The target is a DUF952 domain-containing protein from a Saprospirales bacterium, or possibly one domain of it: MNIIYHIVAVSSWEEQVELPNYIHASLDQEGFIHTSRAAQIAGVLDRYYSGINDLLKLTIDTDLLDATSTLKEELAESIGEIFPHVYGPINKSAIVSIEKIR

The starting design is a 70-residue minibinder: SEEEEELERAEAQLEGFKEANARLEEALRESEGGSSSETVELTRRWLARSMAARERKRAEVERLRAALQQ

In silico complex, binder last:
């Protein structure tokens, strides 16, 4: 069992609540959805979400991802860390927890 | 046929909604055990919207099935 996380604004989540799969603009822009390991979340919040509220943390069980996506571990060169990237949508059944973090 | 393919897509989408709604129901039970009242209320609203979407898709499936059986 492998757990990864995705940070998303409440408003962005609400725009797609009626869809069976989670999608994010990064799919069109970069080809994948950004996710992180537990130890990486604080850094993500500091780098990209400083001073931004109304954020959700989605907990994703990668064993439950269906065949519409592929998980890859890839180096973020500017940070020097390997991050999980989901190439494709995330079936909402793989989202096992939703937490408002601030 | 195109009609059979449309039905198959709608059936797959309906199953996706059933699974998503099951996860939201579980998330609601878990947040009632330890989350803020704001999180619980938001989760309830999200579930209600997702259930409405599931019902619209179920009705679409029924219409497509009826059309194919005519």
């Amino acid at each position: 069992m492998n757990i990864i996380y995705h940070i998303v604004a409440v408003s962005s989540w609400e725009e797609q609540v009626e869809l069976p799969n989670y999608i994010h603009a990064s799919l069109d822009q970069e080809g994948f959805i950004h996710t992180s390991r537990a130890a990486q979340i604080a850094g993500v919040l500091d780098r990209y979400y400083s001073g931004i509220n109304d954020l959700l943390k989605l907990t994703i069980d990668t064993d439950l991802l269906d065949a519409t996506s592929t998980l890859k571990e890839e180096l973020a060169e500017s940070i020097g860390e390997i991050f999980p990237h989901v190439y494709g949508p995330i079936n909402k059944s793989a989202i096992v927890s939703i937490e408002k973090i601030r | 046929s195109e009609e059979e393919e449309e039905l198959e897509r709608a059936e797959a989408q309906l199953e996706g909604f059933k699974e998503a709604n099951a996860r939201l129901e579980e998330a609601l039970r878990e947040s009632e055990g330890g989350s803020s009242s704001e999180t619980v209320e938001l989760t309830r609203r999200w579930l209600a919207r997702s259930m409405a979407a599931r019902e619209r898709k179920r009705a679409e499936v029924e219409r497509l099935r009826a059309a194919l059986q005519q």

The site on the target takes in helical residues such as Trp13, Glu14, Lys92 and Ser93, a loop running from Val17 to Pro20, and strand residues including Leu56 and Val96 to Lys100. The binder meets it with two helices. The first lies against the loop and the region around Ser93, while the second brings a tryptophan to a hydrophobic patch and charged side chains to Glu18 and Lys100. All structures and effects on binding here are computed from a model of the interface, not measured.

The first variant is S50N, at a serine on the binder's second helix that only grazes the target's Val17. It is predicted to bind more loosely than the starting design. No reliable pose emerges, so we can only suppose that the larger amide fits poorly there.

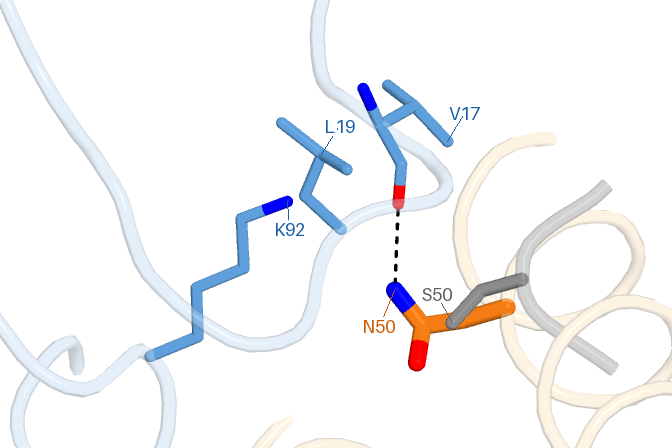
S50N near the target's Val17, Leu19 and Lys92, with the old side chain gray, the new one orange and target residues blue. Here and below, any dashes link polar atoms that lie close in one sampled model; the text counts only contacts that most of the models share.

R56Y replaces a second-helix arginine that forms a salt bridge with the target's Glu18. Judged against the starting design, it lowers predicted binding. The binder cannot be placed with confidence, plausibly because a neutral ring cannot supply the lost charge pair.

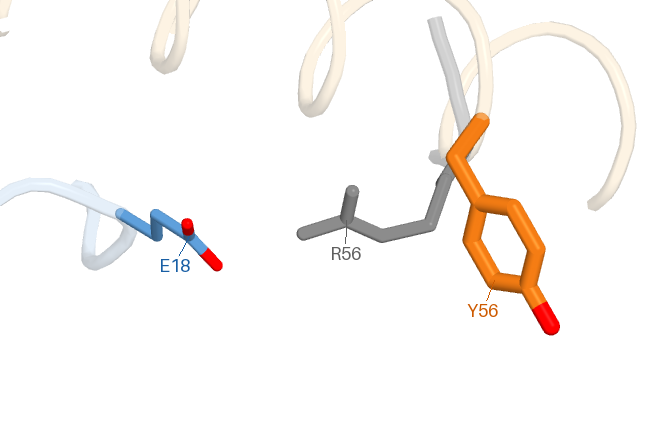
R56Y laid onto the earlier pose, beside the target's Glu18.

Q13D changes a first-helix glutamine that just brushes the target's Pro20. Here, predicted binding gets much better, and this becomes the working design. Asp13 now packs against the proline. The shorter side chain may sit more comfortably by the loop, though one contact hardly explains so large a gain.

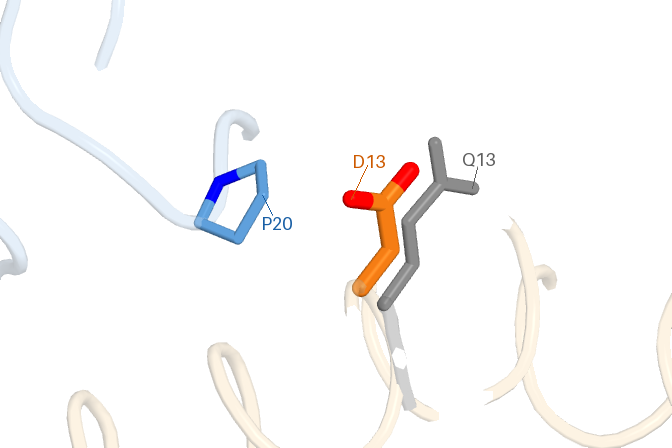
Q13D beside the target's Pro20.

R23K and W46F come together. The binder's Arg23 lies against the target's Ser93 and Val96 and hydrogen-bonds to the Ser93 backbone; its Trp46 contacts Trp13, Glu14, Val17 and Leu56 and hydrogen-bonds to Glu14. The computed effect is an improvement, and both mutations are kept. Lys23 retains the packing without the hydrogen bond. Phe46 gives up Val17 and its own hydrogen bond but reaches the target's Ile98. This variant alone cannot tell us which change matters.

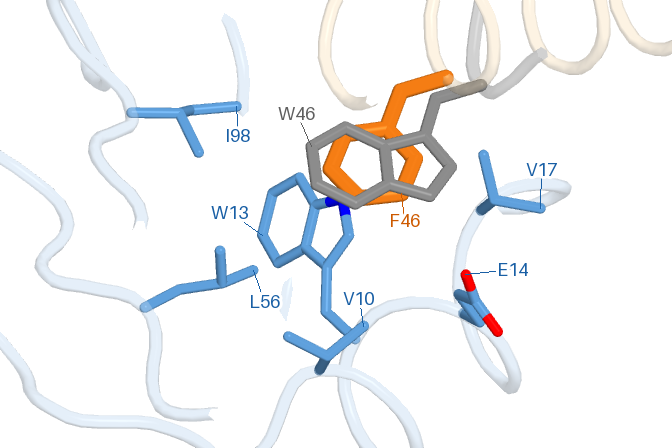
W46F among the target's Val10, Trp13, Glu14, Val17, Leu56 and Ile98.

F46W with S50N alters both the binder's phenylalanine, seated against Trp13, Glu14, Leu56 and Ile98, and the serine at the edge of Val17. This variant is likely to bind far more loosely than the working design. It has no dependable pose. Asn50 is the suspect, given its earlier result, but the two mutations are not separated here.

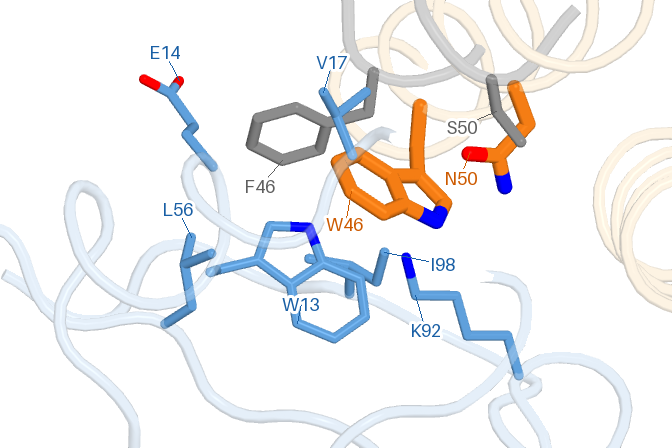
F46W and S50N with the target's Trp13, Glu14, Val17, Leu56, Lys92 and Ile98.

S50V puts a branched hydrophobic residue at that same glancing contact with the target's Val17. Against the working design, predicted binding is greatly diminished. Again no clear pose forms. With both a polar and a nonpolar replacement faring poorly, I would infer that the position has little room beyond serine.

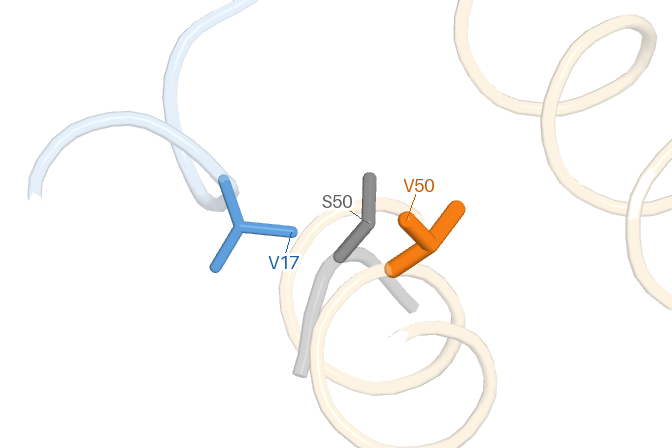
S50V beside the target's Val17.

T39I replaces a second-helix threonine that hydrogen-bonds to the backbone of the target's Lys100. With this mutation, modelled binding gets much worse. The binder adopts a different pose, with Ile39 against the target's Gln16 and Ile23. Isoleucine keeps the branching but lacks the hydroxyl, which suggests that the hydrogen bond helps set the binder's position.

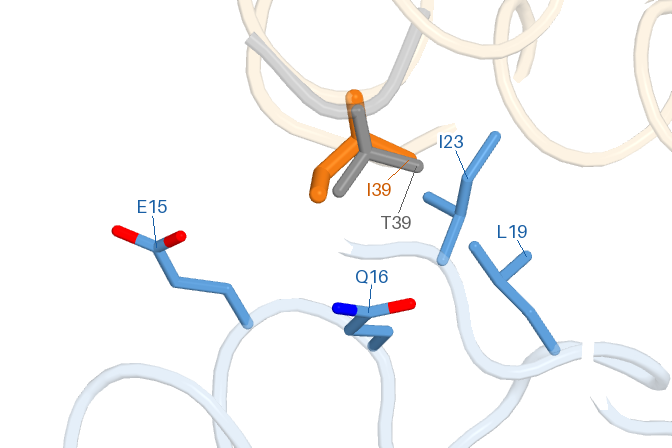
T39I near the target's Glu15, Gln16, Leu19 and Ile23, with the old binder laid onto the new pose.

A20K lengthens a first-helix alanine that rests against the target's Lys92. The predicted effect is a large loss, with no convincing pose. A long cation probably crowds this close contact and may also repel the target's lysine.

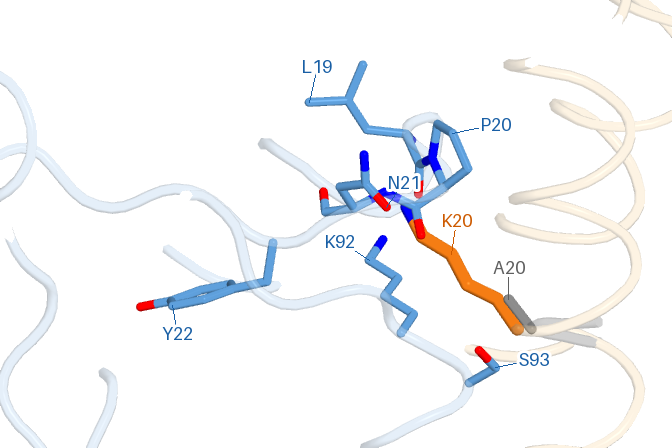
A20K laid onto the earlier pose, near the target's Leu19 to Tyr22, Lys92 and Ser93.

F46W is now made alone, at the ring that contacts the target's Trp13, Glu14, Leu56 and Ile98. Binding is expected to be on par with the working design, which keeps Phe46. The tryptophan holds those contacts and adds Val17 and a hydrogen bond to Glu14. Elsewhere, the binder's Arg49 gains contact with Glu18 while its Leu42 loses Lys100. Either aromatic seems to suit the patch, which points to Lys23 for the earlier paired gain and Asn50 for the paired loss.

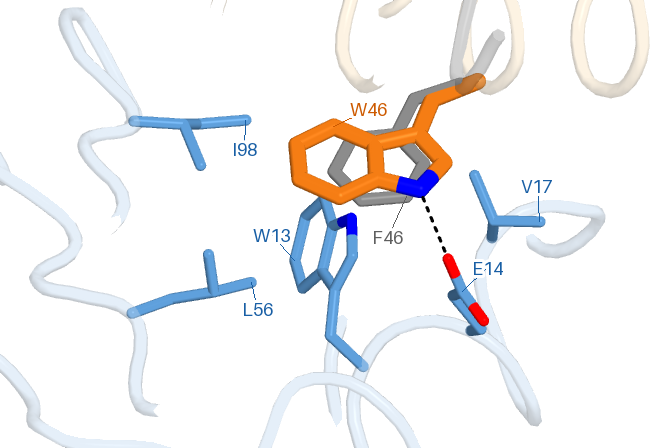
F46W among the target's Trp13, Glu14, Val17, Leu56 and Ile98.

T39R swaps the threonine bonded to the target's Lys100 backbone for a long cation. Compared with the working design, it sharply reduces predicted binding. No trustworthy pose is found. Arginine can donate hydrogen bonds, but presumably not with threonine's short reach.

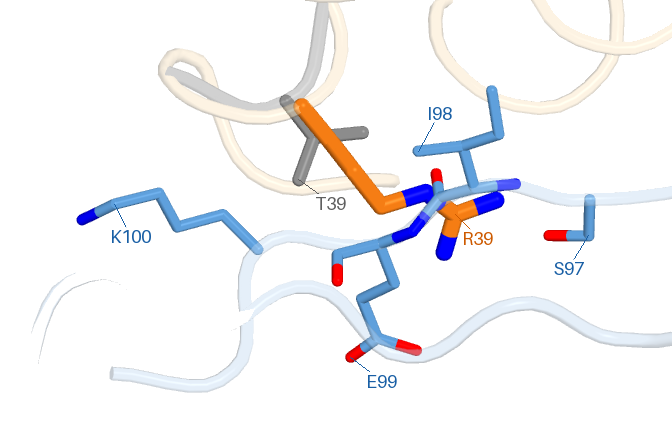
T39R laid onto the earlier pose, beside the target's Ser97 to Lys100.

E8R reverses the charge of a first-helix residue that has no persistent contact with the target. In this case predicted binding gets better, and the mutation joins the working design. Arg8 makes no lasting contact either. However, the binder's Arg49 trades a hydrogen bond to the Glu14 backbone for a salt bridge with that residue, and its Ala53 gains contact with Val17. The effect looks indirect, perhaps through overall charge near the target's glutamates.

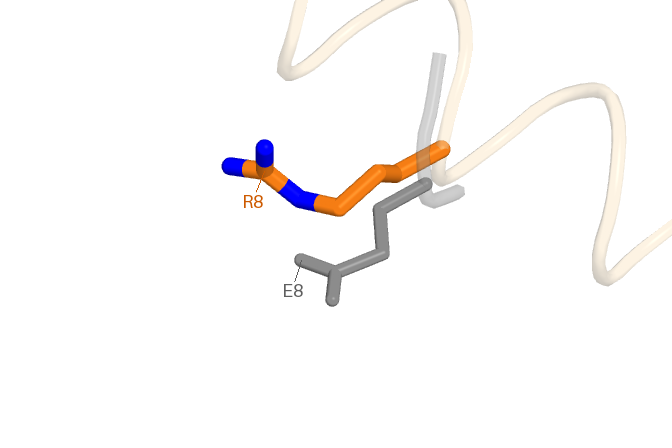
E8R, with no target residue close enough to be drawn.

E19N and E38A remove two binder carboxylates. Glu19 by now only skims the target's Ser93, whereas Glu38 lies against Lys100 and forms a salt bridge with it. Their computed effect is a steep drop in binding. Asn19 stays marginal and Ala38 scarcely reaches Lys100; the binder's Arg49 picks up Glu18, and Ala53 loses Val17. The missing salt bridge is the likelier cause, though neither mutation is tested alone.

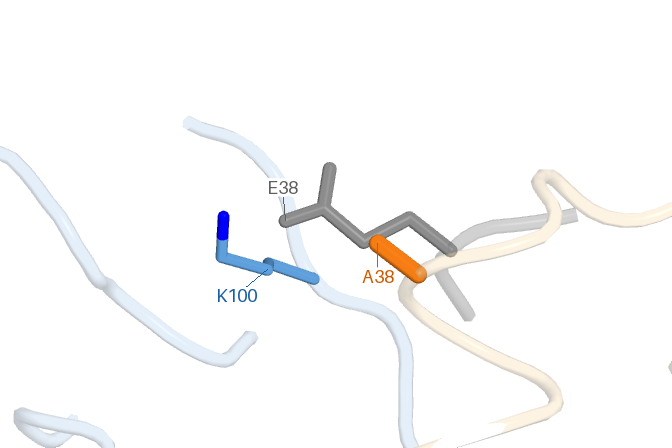
E38A beside the target's Lys100.

T39H with R56Y changes the binder's hydrogen bond to the Lys100 backbone and its salt bridge to Glu18 at once. The variant is predicted to bind far more weakly than the working design. In an altered pose, His39 contacts the target's Gln16, Leu19 and Ile23 and hydrogen-bonds to the Asn21 backbone, while Tyr56 has no stable partner. Both positions have proved sensitive, so either could contribute.

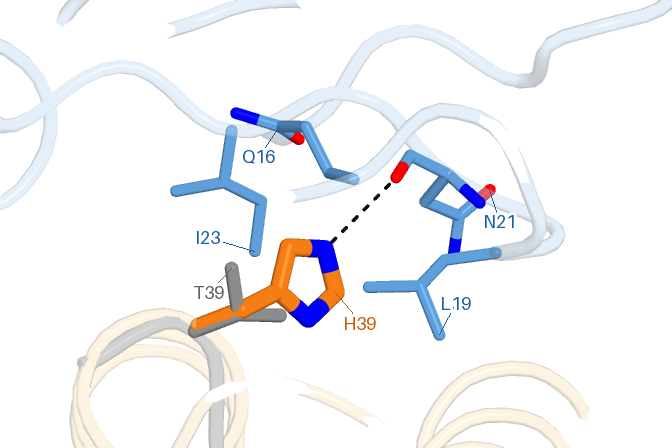
T39H near the target's Gln16, Leu19, Asn21 and Ile23, with the old binder laid onto the new pose.

T39Y puts a phenol in place of the threonine at the target's Lys100 backbone. Judged against the working design, modelled binding falls a long way. The pose changes, and Tyr39 hydrogen-bonds to the target's Glu15 while lying against it, Gln16, Leu19 and Ile23. A hydroxyl alone is apparently not enough; it probably has to sit on a short side chain.

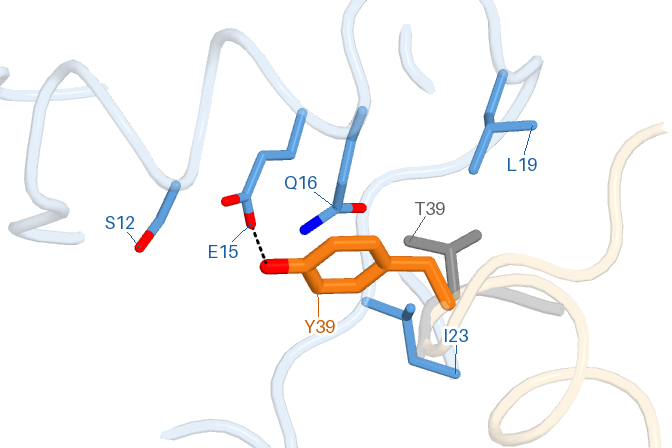
T39Y near the target's Ser12, Glu15, Gln16, Leu19 and Ile23, with the old binder laid onto the new pose.

K23R restores arginine where the binder's lysine lies across the target's Ser93 and Val96. Here, predicted binding gets much worse. Arg23 regains the hydrogen bond to the Ser93 backbone but loses Val96. The binder's Arg49 reverts from its Glu14 salt bridge to the backbone hydrogen bond, and Ala53 leaves Val17. This isolates a preference for lysine, possibly because its slimmer tip lets both helices settle better.

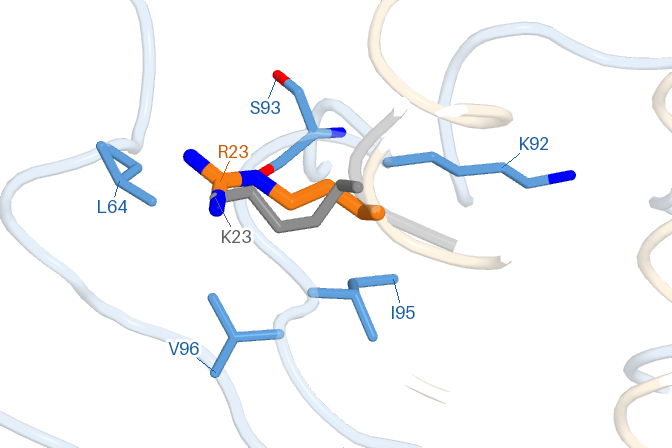
K23R among the target's Leu64, Lys92, Ser93, Ile95 and Val96.

R56K keeps a positive charge at the binder's salt bridge with the target's Glu18. The predicted effect is reduced binding. Lys56 still forms the bridge and also packs against Glu18, so the contacts do not explain the loss. Arginine's longer reach and forked head may make the better pairing.

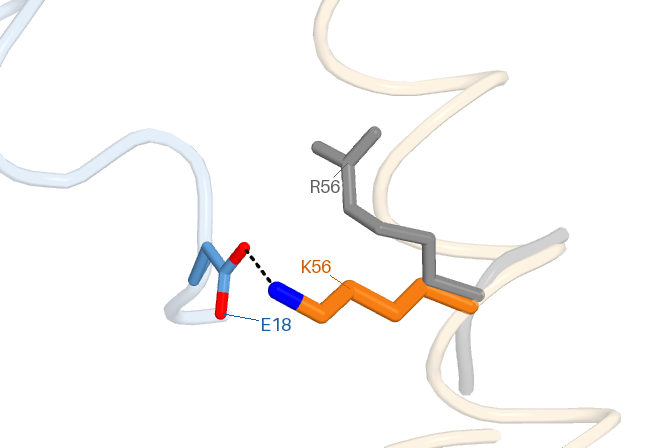
R56K beside the target's Glu18.

R58L changes a second-helix arginine with no regular target contact. Binding is likely to match the working design, and the mutation is not kept. Leu58 also stays clear of the target, which presumably accounts for the indifference.

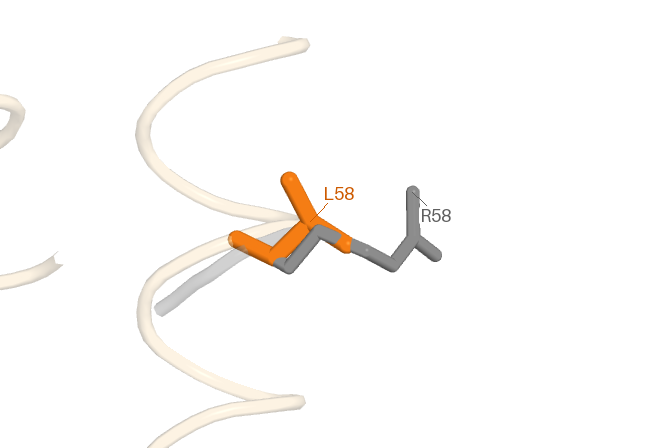
R58L, with no target residue near enough to be drawn.

The best design overall carries E8R, Q13D, R23K and W46F. It has a confidently modelled interface and is predicted to bind far better than the start: SEEEEELRRAEADLEGFKEANAKLEEALRESEGGSSSETVELTRRFLARSMAARERKRAEVERLRAALQQ

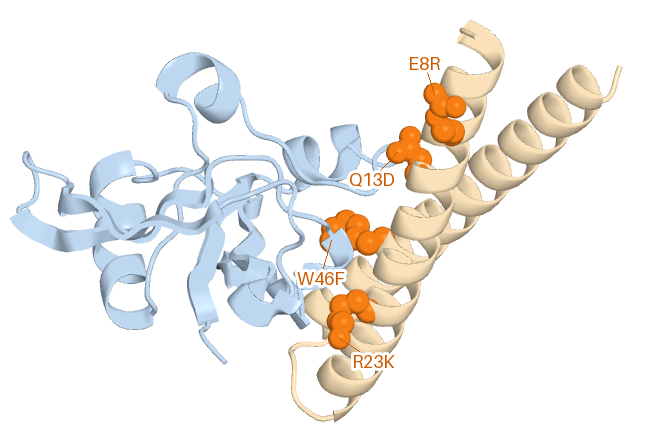
The final complex, with the target pale blue, the binder pale orange and side chains that differ from the start as orange spheres.

For this target, the predictions favor an aromatic at binder position 46, either phenylalanine or tryptophan, on the patch formed by the target's Trp13, Leu56 and Ile98. Around it, the final model pairs the binder's Arg45 and Arg49 with Glu14, Arg56 with Glu18, and Glu38 with Lys100. Thr39 bonds to the Lys100 backbone, and every replacement tried there loses or changes the pose. On the first helix, the binder's Phe17 covers the loop from Glu18 to Pro20, aspartate is preferred over glutamine at 13 against Pro20, and lysine over arginine at 23 against Ser93 and Val96. Arginine at 8 appears to help from a distance.

The predictions argue against enlarging the binder's Ala20 or Ser50, replacing Thr39 or Arg56, or removing Glu19 and Glu38 together. They also caution against trusting an added hydrogen bond, since the one from Trp46 brings no predicted gain and the one from Arg23 accompanies a large predicted loss.